A phenylalanine at the end of the last helix stands out in this site on Protein S100 from Pteropodinae, where several side chains of a 118-residue nanobody converge on it. The binding changes described here, like the structures, are computational predictions and have not been measured.

Target sequence, possibly one domain of the protein: MSELEKAVVALIGVFHQYSGREGDKHKLKKSELKELLSNELPHFLEEIREQEAVDKVMEALDLDGDGECDFREFMAFVAMVTTACHEFFEQE

Starting nanobody: QVQLQESGGGLVQPGGSLRLSCIASGRISFILAMGWFRQVPGKERTFVSGIWWFADTTYYVNSVKGRFTISRDRAKNTVYLQMNSLKPEDTAVYYCAALALIGLRKYWGQGTQVTVSS

The predicted pose of the binder on its target:
């Protein structure tokens, strides 16, 4: 598998690993998102020790205001972060 | 809020060296990247060098490759720019910058003057 194919599979797999734990298997609750961020993005969020940090990330991800994060919202977050980092390093 | 404080600028002869430092303070838990930009009067700030906060990958504008080295010390919340083989065209105000995850906002220091002249 190519590096890009591995990345696609990993994004889908990580989301479902956490979203499938309770009730709606297609959405992340706040508790599931906290676990995802703590385990899978530890260097982005070194020590998620305060609920305020999780609340701010959920607020940024919850584009439709339903209090949960679906896969499209998760991918939008990944895209926004990736794009911002790319632009920070991209200058002529 | 993230606050950035630069130091290490000054006057140096062509071919000389300087080391810039930038200390980050405040709500720094969400920094993704840090870097250096520079500005000549009347022009926009331009990218010089950047580094991921959580990885060793570095980036440089072509005009400084091989002469400048960016590094960071996460324990001290500090990013450095070692500037060797300085040229008159490197003369500028150098700004430290940090990209924060929350709001995807760029934070700036106050800048430090670097002057390269004989």
């Amino acid at each position: 598998m190519s590096e890009l194919e591995k990345a696609v599979v990993a994004l889908i797999g990580v989301f479902h690993q956490y979203s499938g734990r309770e009730g709606d298997k297609h959405k992340l609750k706040k508790s599931e998102l906290k676990e995802l961020l703590s385990n899978e993005l530890p260097h982005f969020l070194e020590e998620i020790r305060e609920q305020e940090a999780v609340d701010k990330v959920m607020e940024a991800l919850d584009l439709d205001g339903d209090g949960e994060c679906d896969f499209r919202e998760f991918m939008a977050f990944v895209a926004m972060v990736t794009t911002a980092c790319h632009e920070f390093f991209e200058q002529e | 809020q993230v606050q950035l404080q630069e130091s290490g600028g000054g006057l140096v002869q062509p071919g000389g060296s300087l080391r810039l430092s930038c200390i980050a303070s405040g709500r720094i838990s969400f920094i993704l990247a840090m870097g250096w930009f520079r500005q000549v009067p009347g022009k926009e700030r331009t990218f010089v060098s950047g580094i991921w906060w959580f990885a060793d990958t570095t980036y440089y504008v072509n005009s400084v490759k091989g002469r400048f080295t960016i590094s960071r010390d996460r324990a001290k919340n500090t990013v450095y720019l070692q500037m060797n083989s300085l040229k008159p065209e490197d003369t500028a105000v150098y700004y430290c910058a940090a990209l924060a995850l929350i709001g995807l906002r760029k934070y700036w220091g106050q800048g430090t003057q670097v002057t390269v002249s004989s």

Numbering is sequential along each chain, with no antibody scheme applied. The phenylalanine is target F88, which meets binder A33, F37, A97, L99 and K106. The site also takes in its neighbour F89, the helical face from F77 to C85, the loop from H43 to E47, and the helix carrying A53, K56 and V57. Each step mutates the template, meaning the best design so far, and is compared with it.

The first step is L to F at position 101, in CDR3, where the leucine touches target L45 and F77. For this variant, binding probably improves. The phenylalanine keeps those contacts and adds target F44 and V57, although binder F54 loses touch with F44. The larger ring likely fills the hydrophobic hollow between loop and helices more completely. F101 enters the template.

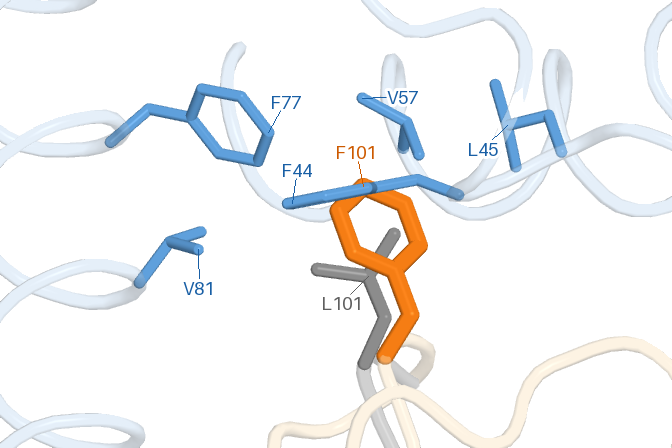
L to F at position 101 with target F44, L45, V57, F77 and V81; in the close-ups, the old side chain is gray, the new one orange and the target's residues blue. Each close-up shows one of several predicted models, with close polar atoms joined by dashes; a bond that most other predictions lack is treated as absent in the text.

The second step is W to F at position 52, in CDR2, where the tryptophan lies against target C85 and F89. This mutation is predicted to benefit binding. The phenylalanine holds the same partners, while binder L32 gains contact with C85 and binder F54 returns to target F44. A smaller ring may let its neighbours settle closer to the surface. F52 is carried forward.

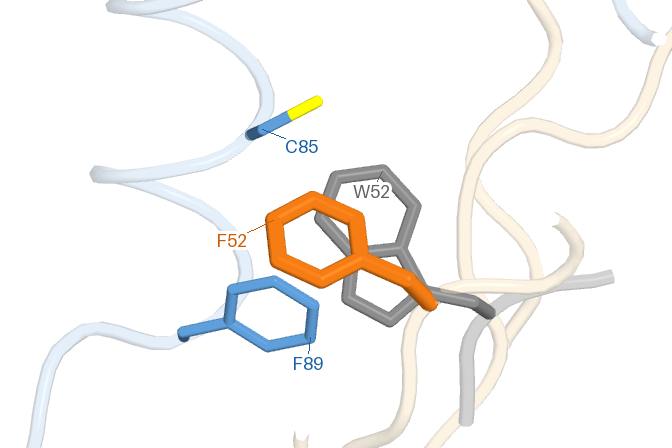
W to F at position 52, with target C85 and F89.

The third step combines Y to D at position 59, in CDR2, with L to T at position 104, in CDR3. The tyrosine rests on target F89, and the leucine on target M80 and A84. In short, the prediction is much worse. The variant has no reliable placement on the target and is dropped. Both mutations put small polar groups against nonpolar surface, so either could be responsible.

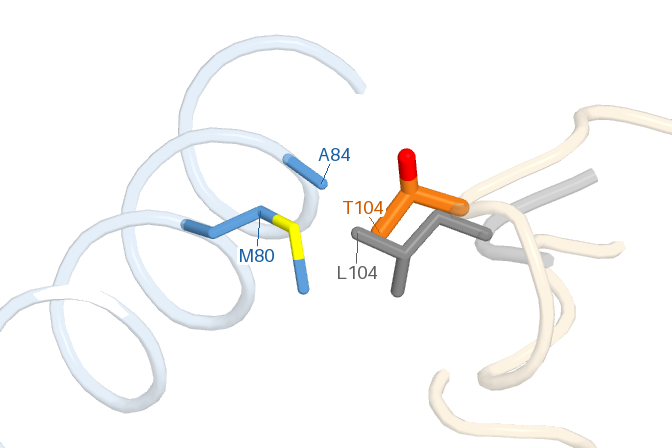
L to T at position 104, with target M80 and A84.

The fourth step is S to G at position 29, in CDR1, where the serine contacts target E47. Introduced into the template, the mutation is expected to leave binding about the same. The glycine only grazes E47, which suggests that the serine side chain contributes little. The template keeps S29.

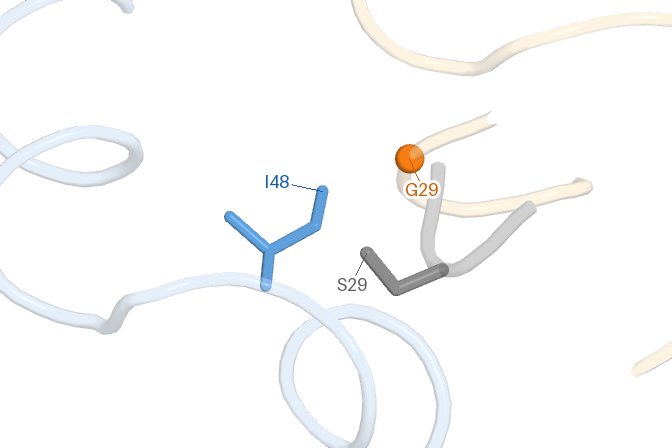
S to G at position 29, with target I48 and the old binder laid onto the new pose.

The fifth step pairs F to G at position 52 with F to Y at position 54. These CDR2 rings cover target C85 and F89, and target H43 and F44, respectively. For this variant, binding probably deteriorates sharply. No dependable complex emerges, and the pair is rejected. Removing the whole side chain at 52 plausibly leaves a cavity, though the added hydroxyl at 54 is not tested separately.

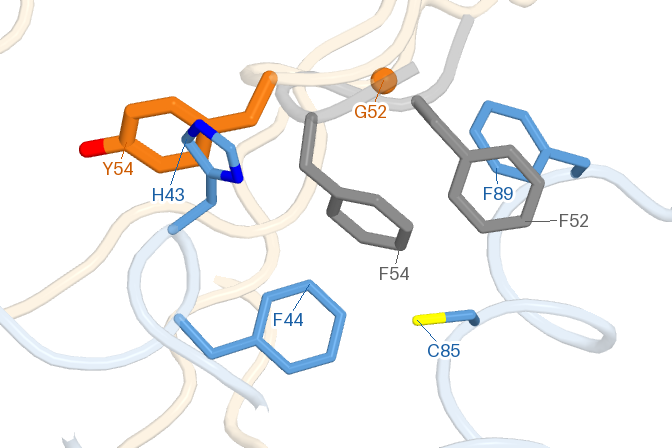
F to Y at position 54 and F to G at position 52, with target H43, F44, C85 and F89.

The sixth step makes G to L at position 50, in CDR2, and L to Q at position 99, in CDR3. The glycine just brushes target F89, while the leucine nestles among target A84, C85 and F88. Together, the mutations are predicted to be highly detrimental. The binding geometry becomes uncertain, and neither is kept. Leucine may crowd F89, and glutamine may bury an amide that lacks hydrogen-bond partners.

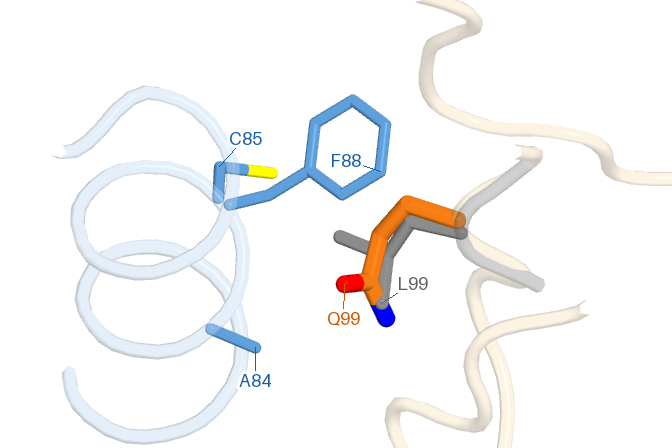
L to Q at position 99, with target A84, C85 and F88 and the variant laid onto the earlier design's pose.

The seventh step is R to W at position 27, in CDR1. The arginine pairs with target E52 in the starting design but has no consistent partner in the template. In a word, the prediction is neutral. The tryptophan finds no lasting contact either, and binder S29 loses target E47. This position seems peripheral, and R27 stays.

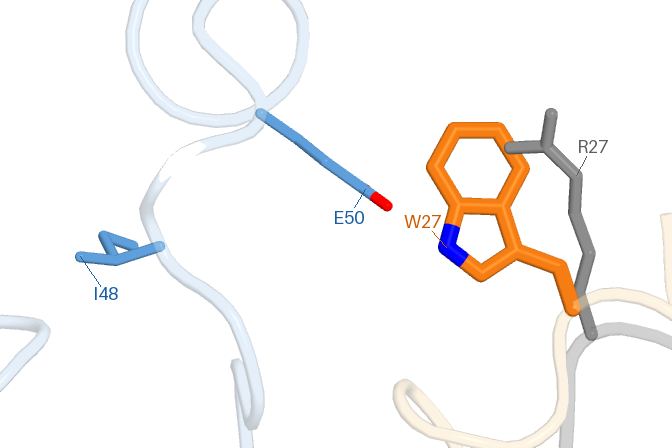
R to W at position 27, with target I48 and E50.

The eighth step combines Y to R at position 59 with F to L at position 101. The tyrosine touches target F89, and the phenylalanine here reaches target F44, L45, V57, F77 and V81. Built into the template, the pair is expected to loosen binding greatly. The variant cannot be placed with confidence and is discarded. Leucine at 101 is compatible with the starting complex, so exchanging a ring for a charge beside F89 probably adds to the damage.

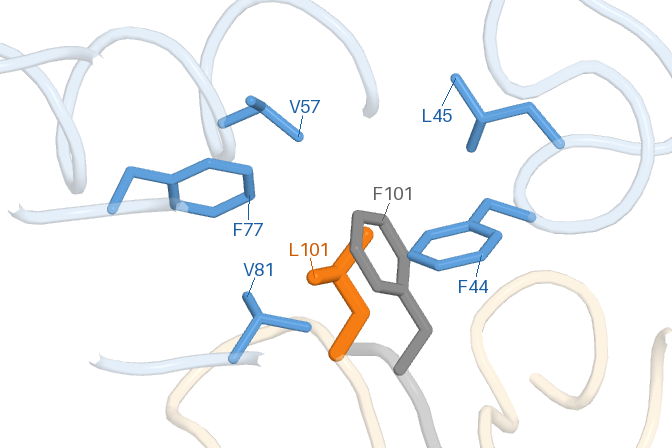
F to L at position 101, with target F44, L45, V57, F77 and V81.

The ninth step makes Y to N at position 59 and F to V at position 101, replacing the same rings on target F89 and in the hollow beside target F77. For this variant, binding probably falls steeply. Its orientation on the target is unresolved, and the template stands. Shorter side chains likely leave both patches poorly covered, but their effects cannot be separated here.

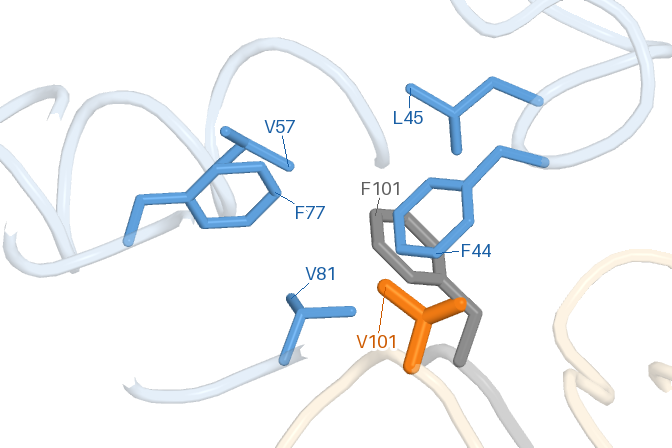
F to V at position 101, with target F44, L45, V57, F77 and V81.

The tenth step pairs F to N at position 30, in CDR1, with F to R at position 54. The first ring touches target L45, and the second target H43 and F44. Applied to this binder, the pair is predicted to be beneficial. The asparagine makes only glancing contact with L45, while the arginine lies along target H43, L45 and E46 and forms a salt bridge with E46. Binder I102, in CDR3, also gains target K56. A long cationic side chain plausibly suits this acidic loop, although the gain belongs to the pair. N30 and R54 join the template.

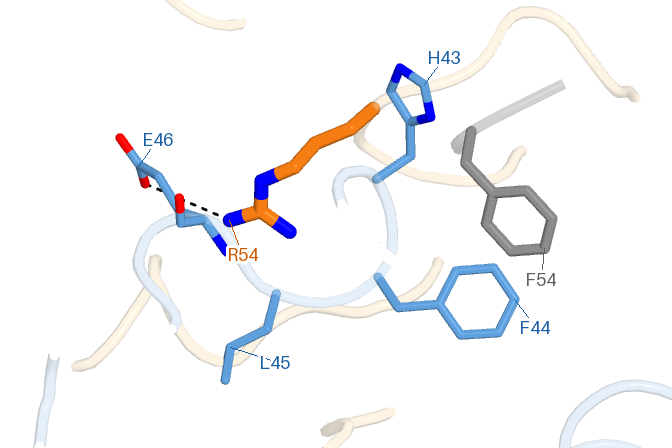
F to R at position 54, with target H43, F44, L45 and E46.

The eleventh step makes F to D at position 101 and I to H at position 102. The phenylalanine sits among target F44, L45, F77 and V81, and the isoleucine against target A53 and K56. Put briefly, the prediction is far worse. No trustworthy arrangement of the chains is found, and both mutations are dropped. Burying a carboxylate in the hollow is likely costly, and the histidine's share is unknown.

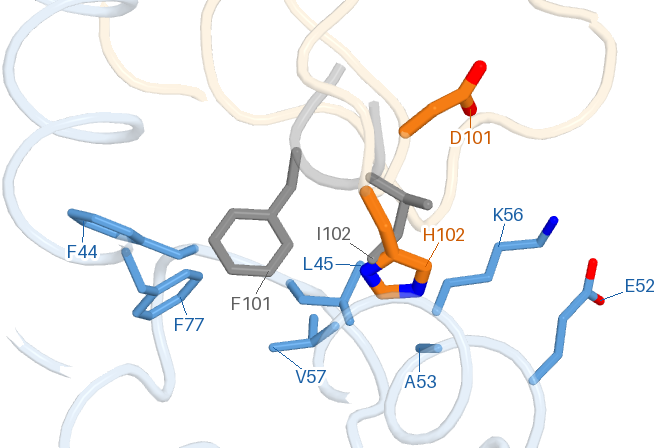
F to D at position 101 and I to H at position 102, with target F44, L45, A53, K56 and F77 and the variant laid onto the earlier design's pose.

The twelfth step combines G to S at position 50, which skims target F89, with I to D at position 102, which contacts target A53 and K56. Engineered into the template, these mutations are expected to weaken binding severely. The complex is poorly defined, and the variant is set aside. Aspartate might pair with K56, but it gives up nonpolar contact on a generally acidic stretch. Serine may also lack room at 50.

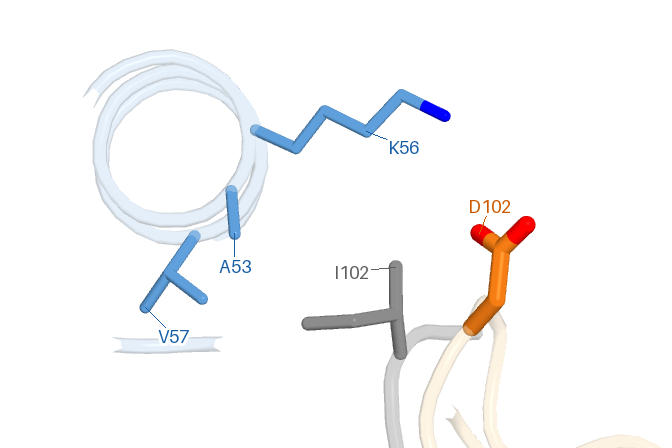
I to D at position 102, with target A53, K56 and V57.

The thirteenth step is R to K at position 54, where the arginine touches target H43, L45 and E46 and is salt-bridged to E46. For the lysine variant, binding probably deteriorates. It still touches H43 and E46 but loses both L45 and the salt bridge. Positive charge alone appears insufficient, perhaps because the bridge needs the reach and broad guanidinium group of arginine. R54 is retained.

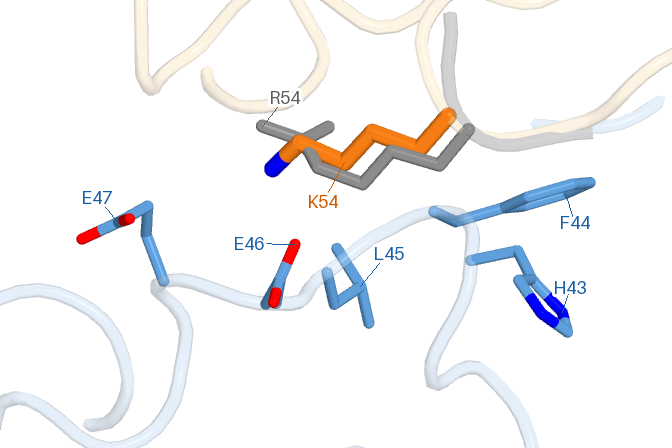
R to K at position 54, with target H43, F44, L45, E46 and E47.

The fourteenth step pairs R to N at position 54, replacing the same salt-bridging arginine, with I to L at position 102, beside target A53 and K56. The combination is predicted to be detrimental. The asparagine touches target H43 and hydrogen-bonds to its backbone but loses L45 and E46, and the leucine keeps only A53. Binder R27 gains a salt bridge with target E50, and binder F101 trades target F44 for V57. The new polar contacts apparently fail to offset the losses, and the template is unchanged.

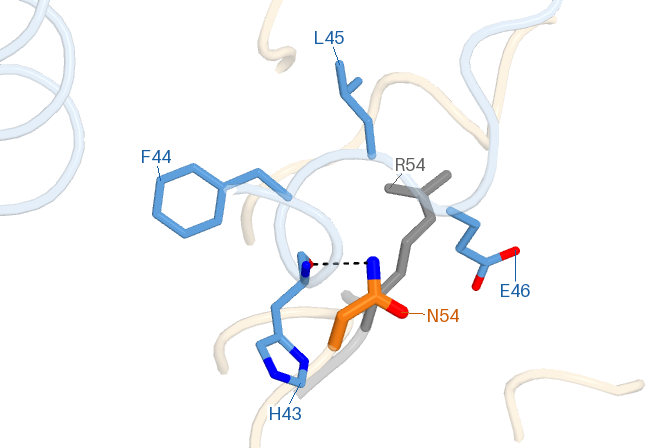
R to N at position 54, with target H43, F44, L45 and E46.

The fifteenth step is F to V at position 101 alone, where the ring contacts target F44, L45, F77 and V81. In short, the prediction is much worse. Valine retains only L45, suggesting that a hydrophobic side chain must also be large enough to reach into the hollow. F101 stays.

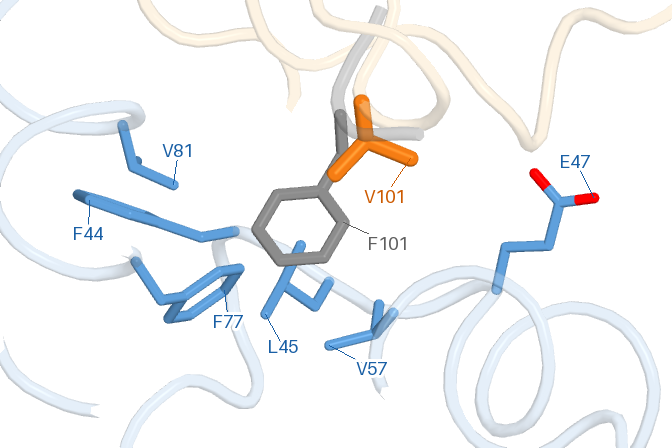
F to V at position 101, with target F44, L45, E47, V57, F77 and V81.

The sixteenth step combines S to G at position 29 with A to L at position 55, in CDR2. The serine now makes a backbone-to-backbone hydrogen bond with target E46, while the alanine has no regular partner. Introduced into the template, the pair is expected to tighten binding. Glycine preserves the hydrogen bond, and leucine reaches target H43. The new contact is the likelier cause, since G29 alone is about neutral in an earlier template, but L55 is not tested by itself. Both are carried forward.

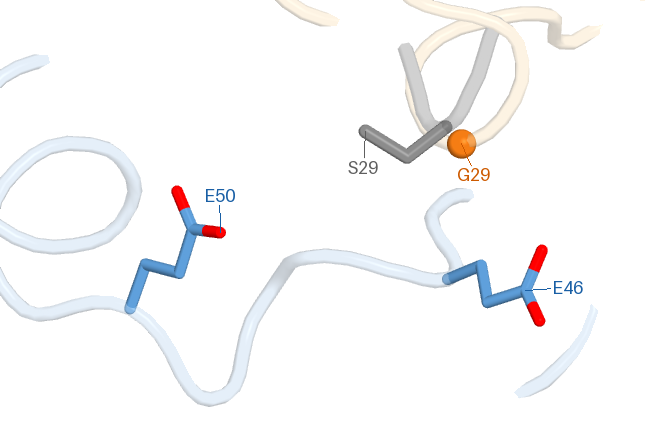
S to G at position 29, with target E46 and E50.

The seventeenth step makes N to D at position 30 and L to D at position 32, both in CDR1. The asparagine contacts target L45, and the leucine target F44 and C85. For this variant, binding probably deteriorates greatly. It has no convincing fit to the target and is rejected. The carboxylates would face nonpolar residues close to an acidic loop, so both burial and repulsion may contribute.

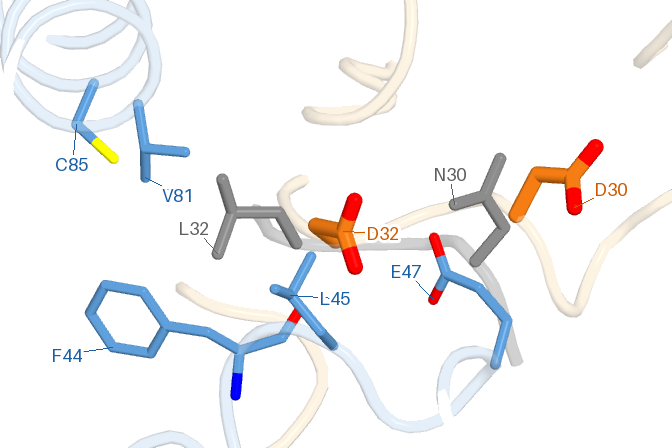
L to D at position 32 and N to D at position 30, with target F44, L45, E47, V81 and C85.

The eighteenth step is I to L at position 102, where the isoleucine now touches target L45 and K56. This mutation is predicted to be roughly neutral. Leucine keeps L45 and exchanges K56 for target A53, suggesting that either aliphatic shape serves. The template keeps I102.

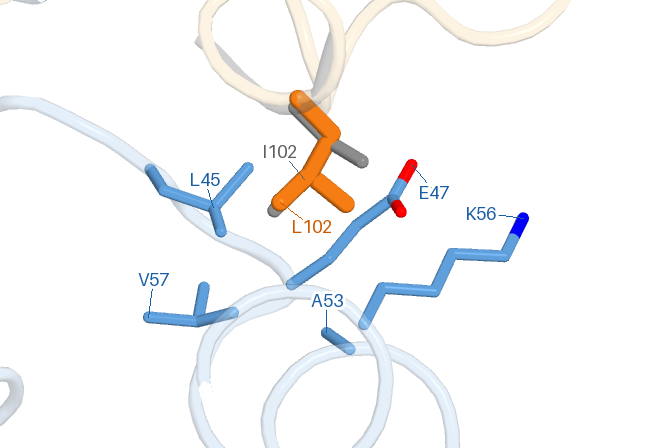
I to L at position 102, with target L45, E47, A53, K56 and V57.

The best design overall comes from the sixteenth step and carries G29, N30, F52, R54, L55 and F101. It is predicted to bind far better than the starting nanobody, with moderate confidence in the modelled interface.

Final sequence: QVQLQESGGGLVQPGGSLRLSCIASGRIGNILAMGWFRQVPGKERTFVSGIFWRLDTTYYVNSVKGRFTISRDRAKNTVYLQMNSLKPEDTAVYYCAALAFIGLRKYWGQGTQVTVSS

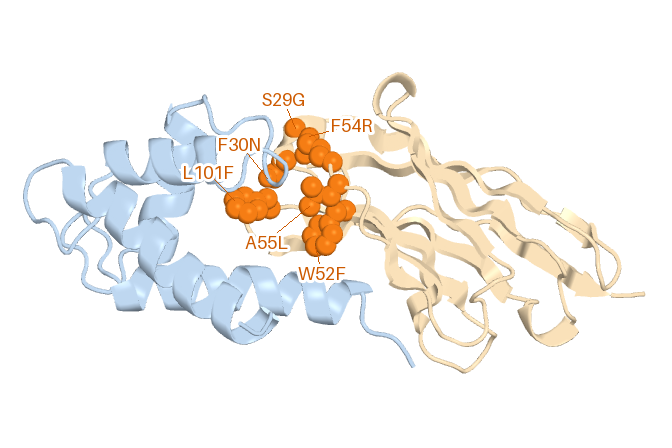
The whole final complex, with the target pale blue, the binder pale orange and the side chains that differ from the start as orange spheres.

The predictions favor a well-filled hydrophobic centre with specific polar contacts at its rim. On the binder, position 101 does best with phenylalanine, reaching target F44, L45, F77 and V81, and position 52 prefers phenylalanine to tryptophan against target C85 and F89. At the rim, position 54 is best served by arginine paired with target E46, and leucine at 55 probably helps by covering target H43. Position 29 bonds to E46 through its backbone, while 27 tolerates tryptophan and 102 accepts isoleucine or leucine.

The modelled interface also rests on binder L32, L99 and L104 along the target's last helix, and on Y59 and the compact G50 beside target F89. These are best preserved, though the evidence comes only from paired mutations. The predictions argue against shrinking the ring at 101, removing the one at 52, replacing R54 with lysine, and placing acidic or small polar side chains on the hydrophobic centre.